Editing a minibinder against a Treponema omptin family peptidase

The target is an A26 omptin family peptidase from Treponema, possibly a single domain of it.

Target sequence: MFARVTHSFAAEDWSVSVTPFFSVEYGTIGEYVYKKDAAGDYKKISELDWDIKPALLFGGAVGASWKALSIRGFARGAVPMRSGDMEDSDWKTLTDLKTTYSVHKNTIASSYAFGGRISYAFHIADSFSISPFSGVDYTYIALKARDGRAWEGYDALTHTGVAWNDPAAKPYVPLGIDYTREEVHTWSGVSFDTVFNNKFTFALSFALSPYAYIQALDHHYGGSGTYFADILHGWFSAYRFGAEAVYSFNKNISLSLSLSWTLTRRIRGATYNANSPTGPWHKSGDAEGGASRSTGEISIGCTYRFAF

Starting binder: PLFSPVFGQVLLDEFERMKEEKKKENGVDDVDDDLMDELLEDFAEEHGPLGLALIRAQLAARAAAA

Here is the predicted structure of the unmutated complex.
Amino acid sequence: MFARVTHSFAAEDWSVSVTPFFSVEYGTIGEYVYKKDAAGDYKKISELDWDIKPALLFGGAVGASWKALSIRGFARGAVPMRSGDMEDSDWKTLTDLKTTYSVHKNTIASSYAFGGRISYAFHIADSFSISPFSGVDYTYIALKARDGRAWEGYDALTHTGVAWNDPAAKPYVPLGIDYTREEVHTWSGVSFDTVFNNKFTFALSFALSPYAYIQALDHHYGGSGTYFADILHGWFSAYRFGAEAVYSFNKNISLSLSLSWTLTRRIRGATYNANSPTGPWHKSGDAEGGASRSTGEISIGCTYRFAF
Amino acid sequence: PLFSPVFGQVLLDEFERMKEEKKKENGVDDVDDDLMDELLEDFAEEHGPLGLALIRAQLAARAAAA
């Protein structure tokens, strides 16, 4: 996230900026399944933790500002690469007993994001400003889990089981899983900016997400070849923290280093299954899907700014 | 593309399921404008405002193709 286009009043003039940037992303995204127990309470029965460790991303941002008002848009995409592991945990007895566990090598097959924001700067002092902002972004990611190993402690015939790591649990070679996720977050936040010697700008920002919408598709290879589709939404379920340091070589060229952390708490919603991506899709009556995110980014960018 | 075509089909299948339930509850063969409004309100409650926008786009596209 790039916090600001400009902090100084070049007074009545428009300013336009272009910022190529490179980022490294680290974290996890979570995939969840919940099932209603006999008492009617939803219990987590599955959790898949997909690593983003790392993602390497290239992108660009463009901005325009007029007086205190600024707008900015960005787009970025990931290099396809190995990215840590995927860990899959199941609690098949609807209790706290983890009966099944697997780990796979995880690969980012494709990922991209784009978004925009609008902000207004309130200059509190010569070198200090507070800027409320509002924005929206979209993120796509496609992940592949392969070369796994697993342990099964659940007995489907008796509906009983042991822990995945009990000597009685049976090891096996699990088949692959493909997971794609599309996220839309709206953002409302504030940035606190300080300028030193007309050369250095430091910014801290905080945002919350009034509305988040997630669509996720899971394809388990083998068995019936089942597809699972989740349609999830949440209110005030995500937070973002940002920090940025900018060094200005001159009025037109600056270098930035930024840090961003995004936390989306588990949001839940309807889940559907099908034997084919073309359907027919059937709603799972006693189950819900879930999704979460905890990811950080470190970015370096170079801004070219033009005033009119 | 912004959203996968797979999810267009998921939303359509869910919409048809909800429509059949509404028809059954009301004892009708067809959904009039008032029932359609109720159905879309139910859909928005289940899937949020973006889900509603996406199903409206799917229905408009289907109507234009007919």

All structures here are modeled, and every effect on binding is a prediction drawn from them, not a measurement.

1. Problem: Binder D13 rests against target W281 and hydrogen-bonds to its backbone, while binder P49 lies on target Y211 and W235. Relative to the starting design, our parent sequence, would D13→Y with P49→Y be expected to raise or lower binding? Solution: Lower it, most likely. Y13 touches target Y272, W281, H282 and K283, but its backbone hydrogen bond moves from W281 to K283. Y49 keeps W235 and trades packing on Y211 for a backbone hydrogen bond. Binder Q9 leaves W281, and binder H47 loses its bond to Y272. The bulky rings may displace contacts that fit better.

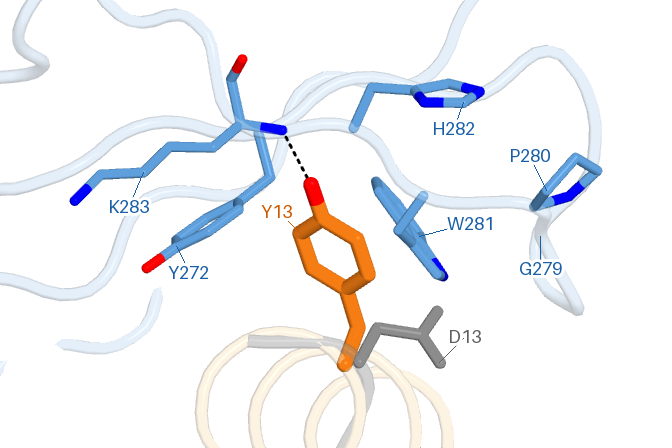
D13→Y near target Y272, W281 and K283, with the old side chain gray, the new one orange and target residues blue. Only one of the repeated predictions is pictured each time, with dashes for its possible hydrogen bonds; a bond that most other predictions lack is treated as absent in the text.

2. Problem: Binder R17 sits near the like charge of target K283. Binder L50, in helix 3, nestles against target V184, Y211 and Y213, with a backbone hydrogen bond to Y211. Can you tell whether R17→N with L50→V compromises binding? Solution: Yes, predicted binding is compromised. N17 makes no lasting contact, and V50 holds both tyrosines but falls short of V184. Any relief from charge repulsion may be outweighed by poorer filling of this hydrophobic patch.

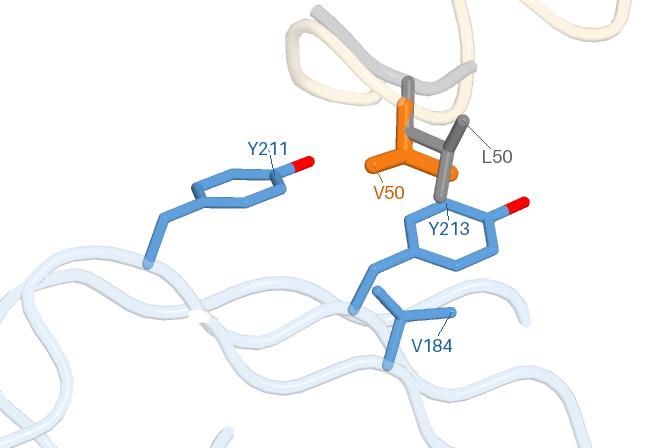
L50→V beside target V184, Y211 and Y213.

3. Problem: In helix 1, binder V6 touches target L217 and W281, and binder V10 touches target A229, Y272 and W281. Does V6→I with V10→T improve complementarity at the interface? Solution: No, predicted binding worsens sharply. The binder has no reliable modeled placement, so there are no new contacts to read. Extra bulk at 6 or a hydroxyl at 10 might disturb the nonpolar fit around the tryptophan.

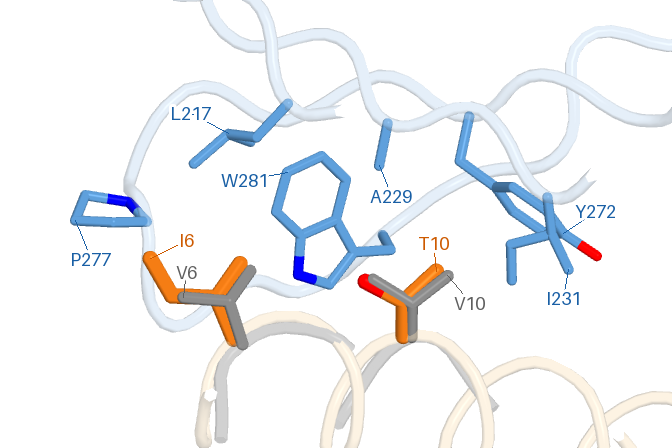
V6→I and V10→T with target L217, A229, Y272 and W281.

4. Problem: The same binder valines both lean on target W281. Is there any binding benefit from V6→K with V10→I? Solution: None; the pair is a large predicted liability. K6 touches target L217 and P277 but leaves W281, and I10 keeps Y272 and W281 but loses A229. Binder Q9 and D13 also stop packing against W281. Larger side chains here seem to loosen the hold of helix 1 on that ring.

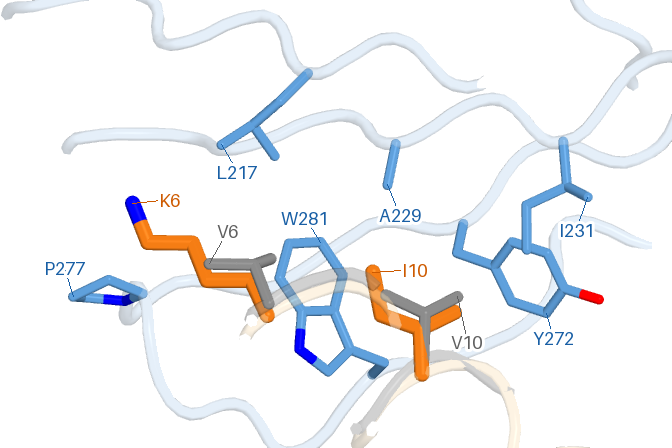
V6→K and V10→I near target L217, Y272, P277 and W281.

5. Problem: Binder L50 fills the patch of target V184, Y211 and Y213, and neighboring G51 only grazes the two tyrosines. What consequence does L50→Y with G51→I have for binding? Solution: Predicted binding becomes much weaker, and the model cannot place the binder with confidence. Enlarging adjacent residues plausibly crowds helix 3 off the surface, though no contacts are available to confirm it.

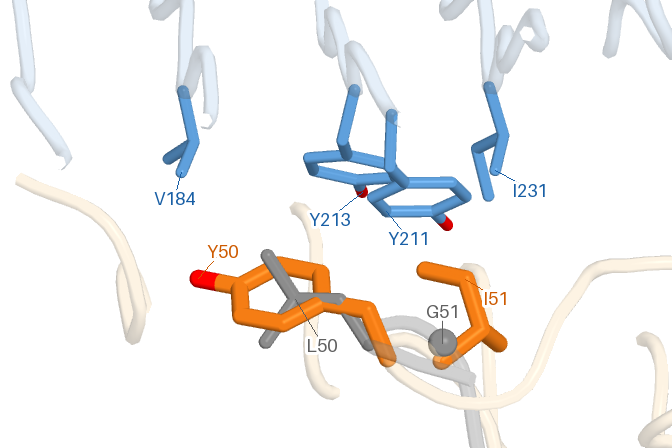
L50→Y and G51→I with target V184, Y211, Y213 and I231.

6. Problem: Binder E45, in helix 2, just brushes target H233, and binder L50 sits on target V184, Y211 and Y213. Would E45→W with L50→F be expected to raise or lower binding relative to the parent sequence? Solution: Lower it, most likely. W45 still hardly reaches H233, F50 keeps the leucine's partners, and binder E46 and G48 gain backbone hydrogen bonds to H233. These contacts do not explain the decline.

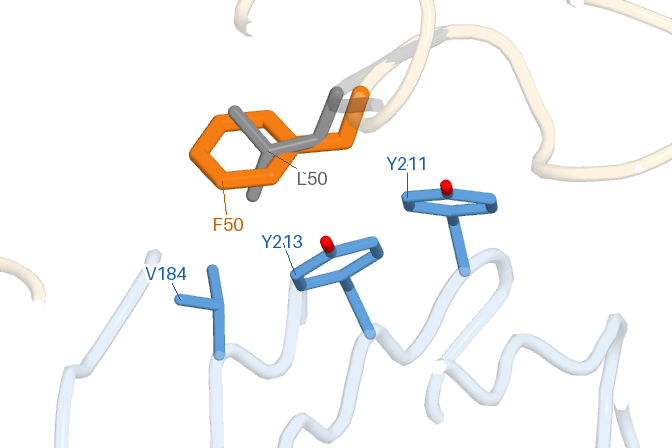
L50→F against target V184, Y211 and Y213.

7. Problem: Binder L2, in the opening loop, touches target F114 and Y138, and binder F7 spans target Q215, A216, L217, A229 and I231. Binder R17 is near target K283, and G51 skims target Y211 and Y213. Do L2→S, F7→M, R17→Y and G51→A together compromise binding? Solution: No, predicted binding is about intact. S2 trades packing for a backbone hydrogen bond to Y138, M7 keeps only Q215 and A229, and Y17 has no steady partner. A51 now presses on Y213, and binder H47 swaps its bond to target Y272 for a backbone bond to H233. Gains may offset losses, but the parent sequence stays.

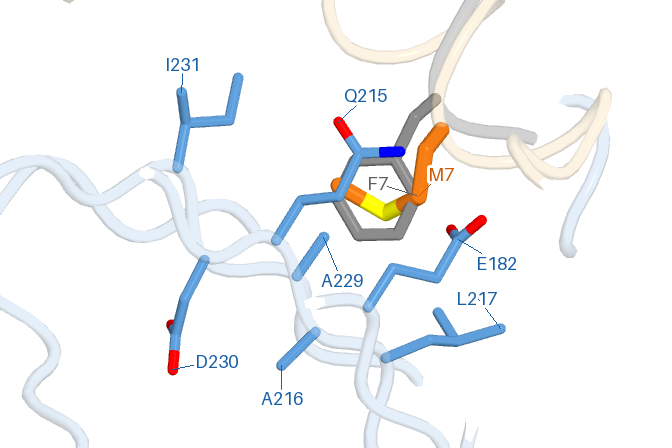
F7→M among target Q215, A216, L217, A229 and I231.

8. Problem: Binder F3 lies against target Y138, V184, Y213 and Q215. Binder E46 forms a salt bridge with target K283, while E45 and G48 graze target H233, and G48 also Y211. Do F3→I, E45→S, E46→R and G48→N improve complementarity? Solution: No, predicted binding is far worse. I3 only brushes target Y138 and E182, and S45 and N48 make no lasting contact. R46 gains a backbone bond to H233 but puts positive charge beside K283. Binder L50 also loses V184 and its bond to Y211. The missing ring and the reversed charge are both plausible causes.

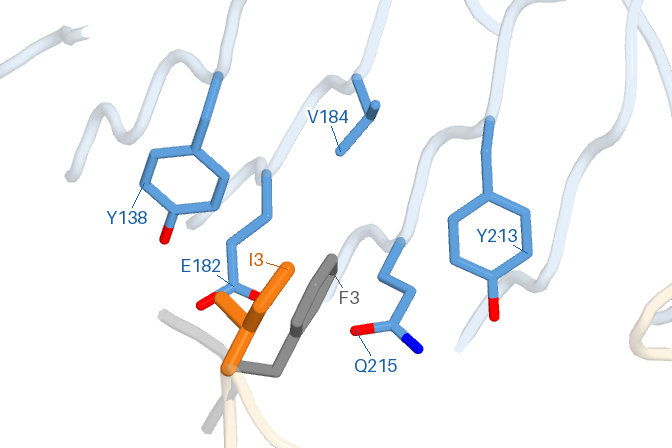
F3→I near target Y138, E182, V184, Y213 and Q215.

9. Problem: Binder L2 rests on target F114 and Y138, and binder F7 covers the strand surface from target Q215 across to I231. Is any binding benefit expected from L2→N with F7→L? Solution: None; this is a predicted liability. N2 makes just a backbone hydrogen bond to Y138, and L7 retains only target Q215 and A216. Round 7 shed similar packing without net harm, perhaps because its other edits compensated or because methionine still reached target A229.

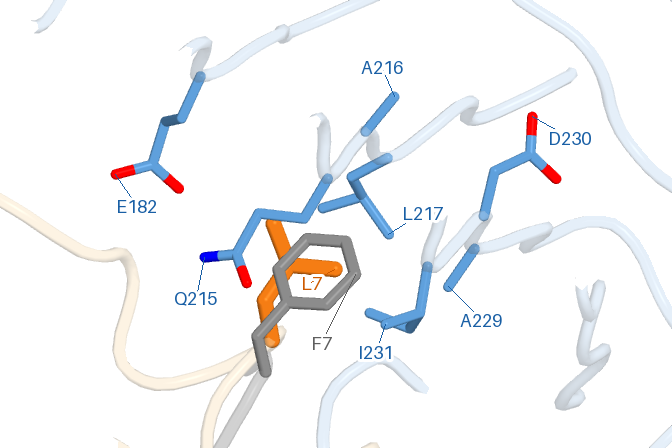
F7→L among target Q215, A216, L217, A229 and I231.

10. Problem: Binder E25, in helix 1, has no steady target partner, and binder G51 barely reaches target Y211 and Y213. What consequence does E25→K with G51→A have for binding? Solution: Predicted binding becomes stronger, and both edits enter the parent sequence. K25 stays clear of the target, while A51 packs against Y213. Binder E14 gains a hydrogen bond to target Y272 as binder H47 gives up its own and bonds through the backbone to target H233. Alanine may fill a small gap and steady helix 3, which would also fit round 7, although K25 could contribute indirectly.

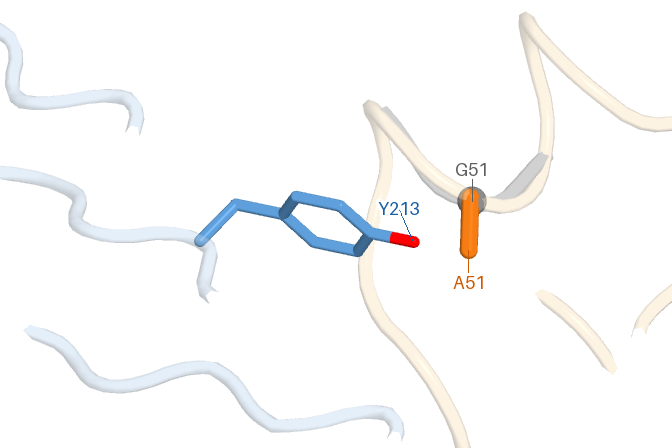
G51→A beside target Y213.

11. Problem: In the new parent sequence, binder E14 packs against and hydrogen-bonds to target Y272 and forms a salt bridge with target K283. Binder K22 makes no regular contact. Would E14→D with K22→M be expected to raise or lower binding? Solution: Lower it, most likely. D14 keeps Y272 but loses the salt bridge, M22 stays off the target, and binder H47 regains its bond to Y272. The lost bridge may matter, but so may the replacement of a charged residue by a hydrophobic one away from the interface.

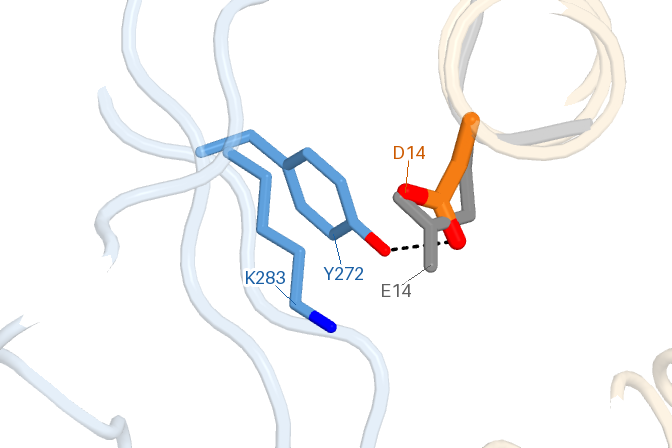
E14→D with target Y272 and K283.

12. Problem: Binder E14 still engages target Y272 and K283, while binder F15, M36 and I55, one in each helix, have no steady target contacts. Can you tell whether E14→D, F15→H, M36→E and I55→L compromise binding? Solution: They don't; they strengthen it in the prediction, and all four join the parent sequence. D14 again keeps Y272 without the salt bridge, and binder H47 again bonds to Y272. Binder V10 loses target A229 and I231, and H15, E36 and L55 stay off the target. The contacts do not explain the gain. Since E14→D also appears in round 11, the accompanying edits probably make the difference, perhaps through the binder's own fold.

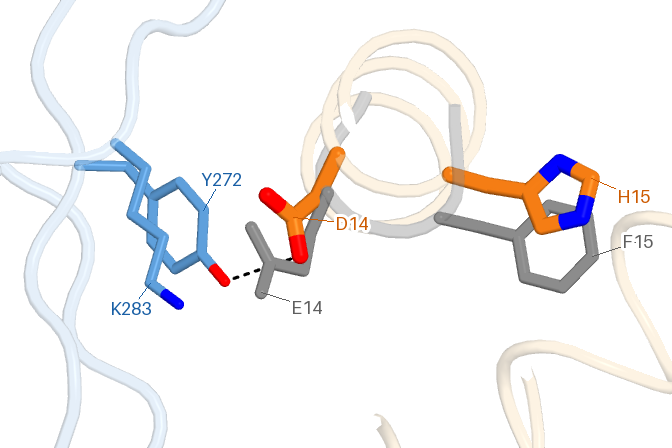
E14→D and F15→H, shown with target Y272 and K283.

13. Problem: Binder S4 makes a backbone hydrogen bond to target E182, D14 bonds to target Y272, and R17 lies against target K283. Binder A51 now only skims target Y211, Y213 and I231. Do S4→N, D14→V, R17→Y and A51→V improve complementarity? Solution: No, predicted binding falls steeply. N4 keeps the bond to E182, V14 touches Y272 but cannot hydrogen-bond to it, and Y17 loses contact. V51 presses on Y213 and I231, while binder F3 loses target V184, L11 loses I231, and L50 loses its bond to Y211. Valine at 51 may wedge the surfaces apart, and the missing polar bond at 14 could add to the cost.

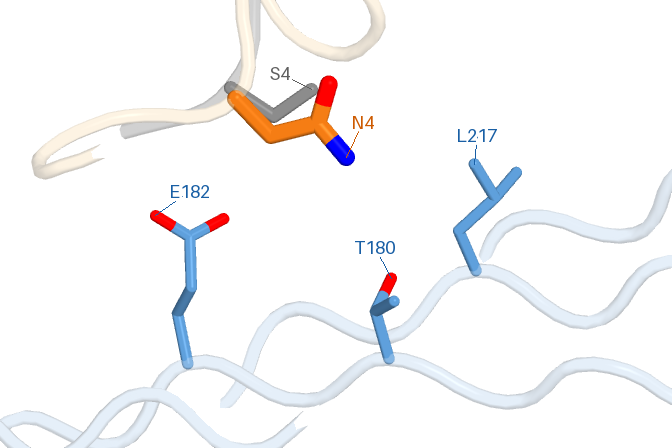
S4→N near target T180, E182 and L217.

14. Problem: Binder F7 spans target Q215, A216, L217, A229 and I231, V10 touches target Y272 and W281, and R17 meets target K283. Binder L50 holds target V184, Y211 and Y213. Is there any binding benefit from F7→L, V10→T, R17→T and L50→I? Solution: None; together they are a major predicted liability. L7 keeps only Q215, and T17 loses contact. T10 and I50 retain their packing partners, but I50 lacks the backbone bond to Y211. As in round 9, leucine covers less than the ring at 7, which probably accounts for part of the loss.

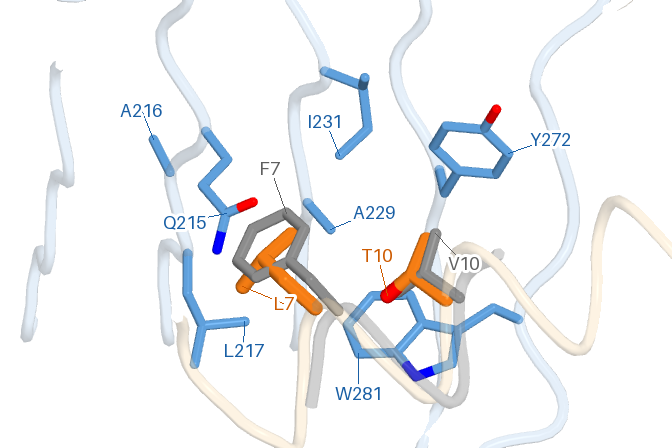
F7→L and V10→T with target Q215, L217, I231, Y272 and W281.

15. Problem: Binder V6 sits against target L217 and W281, and binder L50 against target V184, Y211 and Y213. What consequence does V6→P with L50→N have for binding? Solution: Predicted binding becomes much weaker. P6 trades W281 for target P277, as lysine did in round 4, and N50 keeps the tyrosines but loses V184. Binder S4 gains a further hydrogen bond to target E182. That probably cannot repay the lost tryptophan contact and a polar amide on a hydrophobic patch.

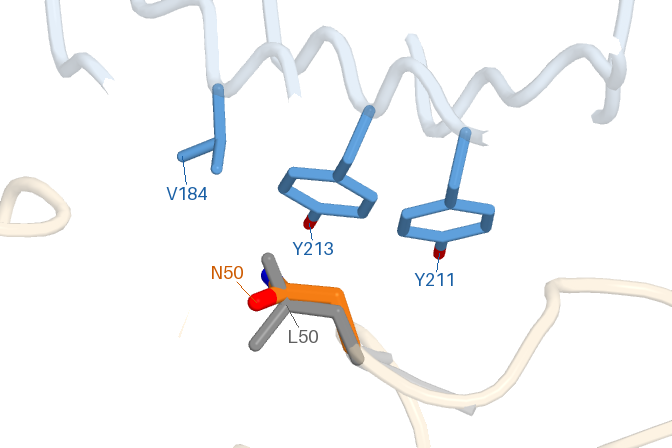
L50→N beside target V184, Y211 and Y213.

The best design is the parent sequence from round 12, carrying E14→D, F15→H, E25→K, M36→E, G51→A and I55→L. Its interface is modeled with confidence, and it is predicted to bind far better than the start.

Final binder: PLFSPVFGQVLLDDHERMKEEKKKKNGVDDVDDDLEDELLEDFAEEHGPLALALLRAQLAARAAAA

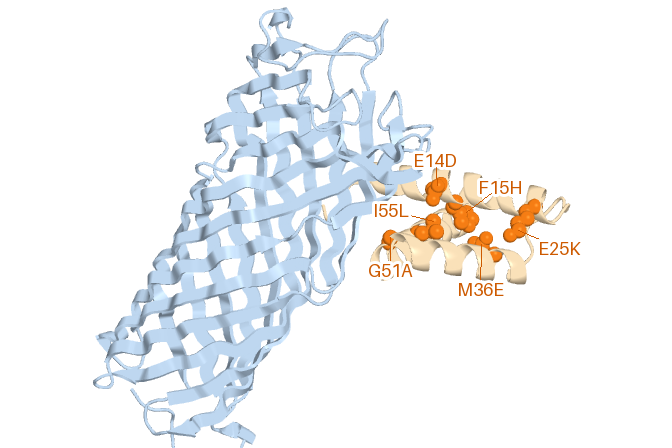
The final complex, with the target pale blue, the binder pale orange and side chains that differ from the start as orange spheres.

The predictions favor a binder that lays well-fitted hydrophobic side chains across this target's strands and against its W281 loop. Binder F3 supplies a ring for target Y138, V184 and Y213, and F7 another for the surface around Q215, L217 and I231. Compact valines at binder positions 6 and 10 suit target W281. Leucine is favored at 50, against target V184, Y211 and Y213, with a residue as small as alanine beside it at 51.

The favored polar contacts are binder D13 with the backbone of target W281, an acidic residue at 14 and H47 with target Y272, and E46 with target K283. Binder R17 remains despite its like charge, since no design replacing it is predicted to do better.

The predictions discourage leucine at 7, isoleucine at 3, replacing the valines or L50, branched side chains at 51, and positive charge at 46. Every round combines edits, so these preferences are inferred from groups of changes. Both improvements also include residues away from the target, which suggests that the rest of the binder deserves attention too.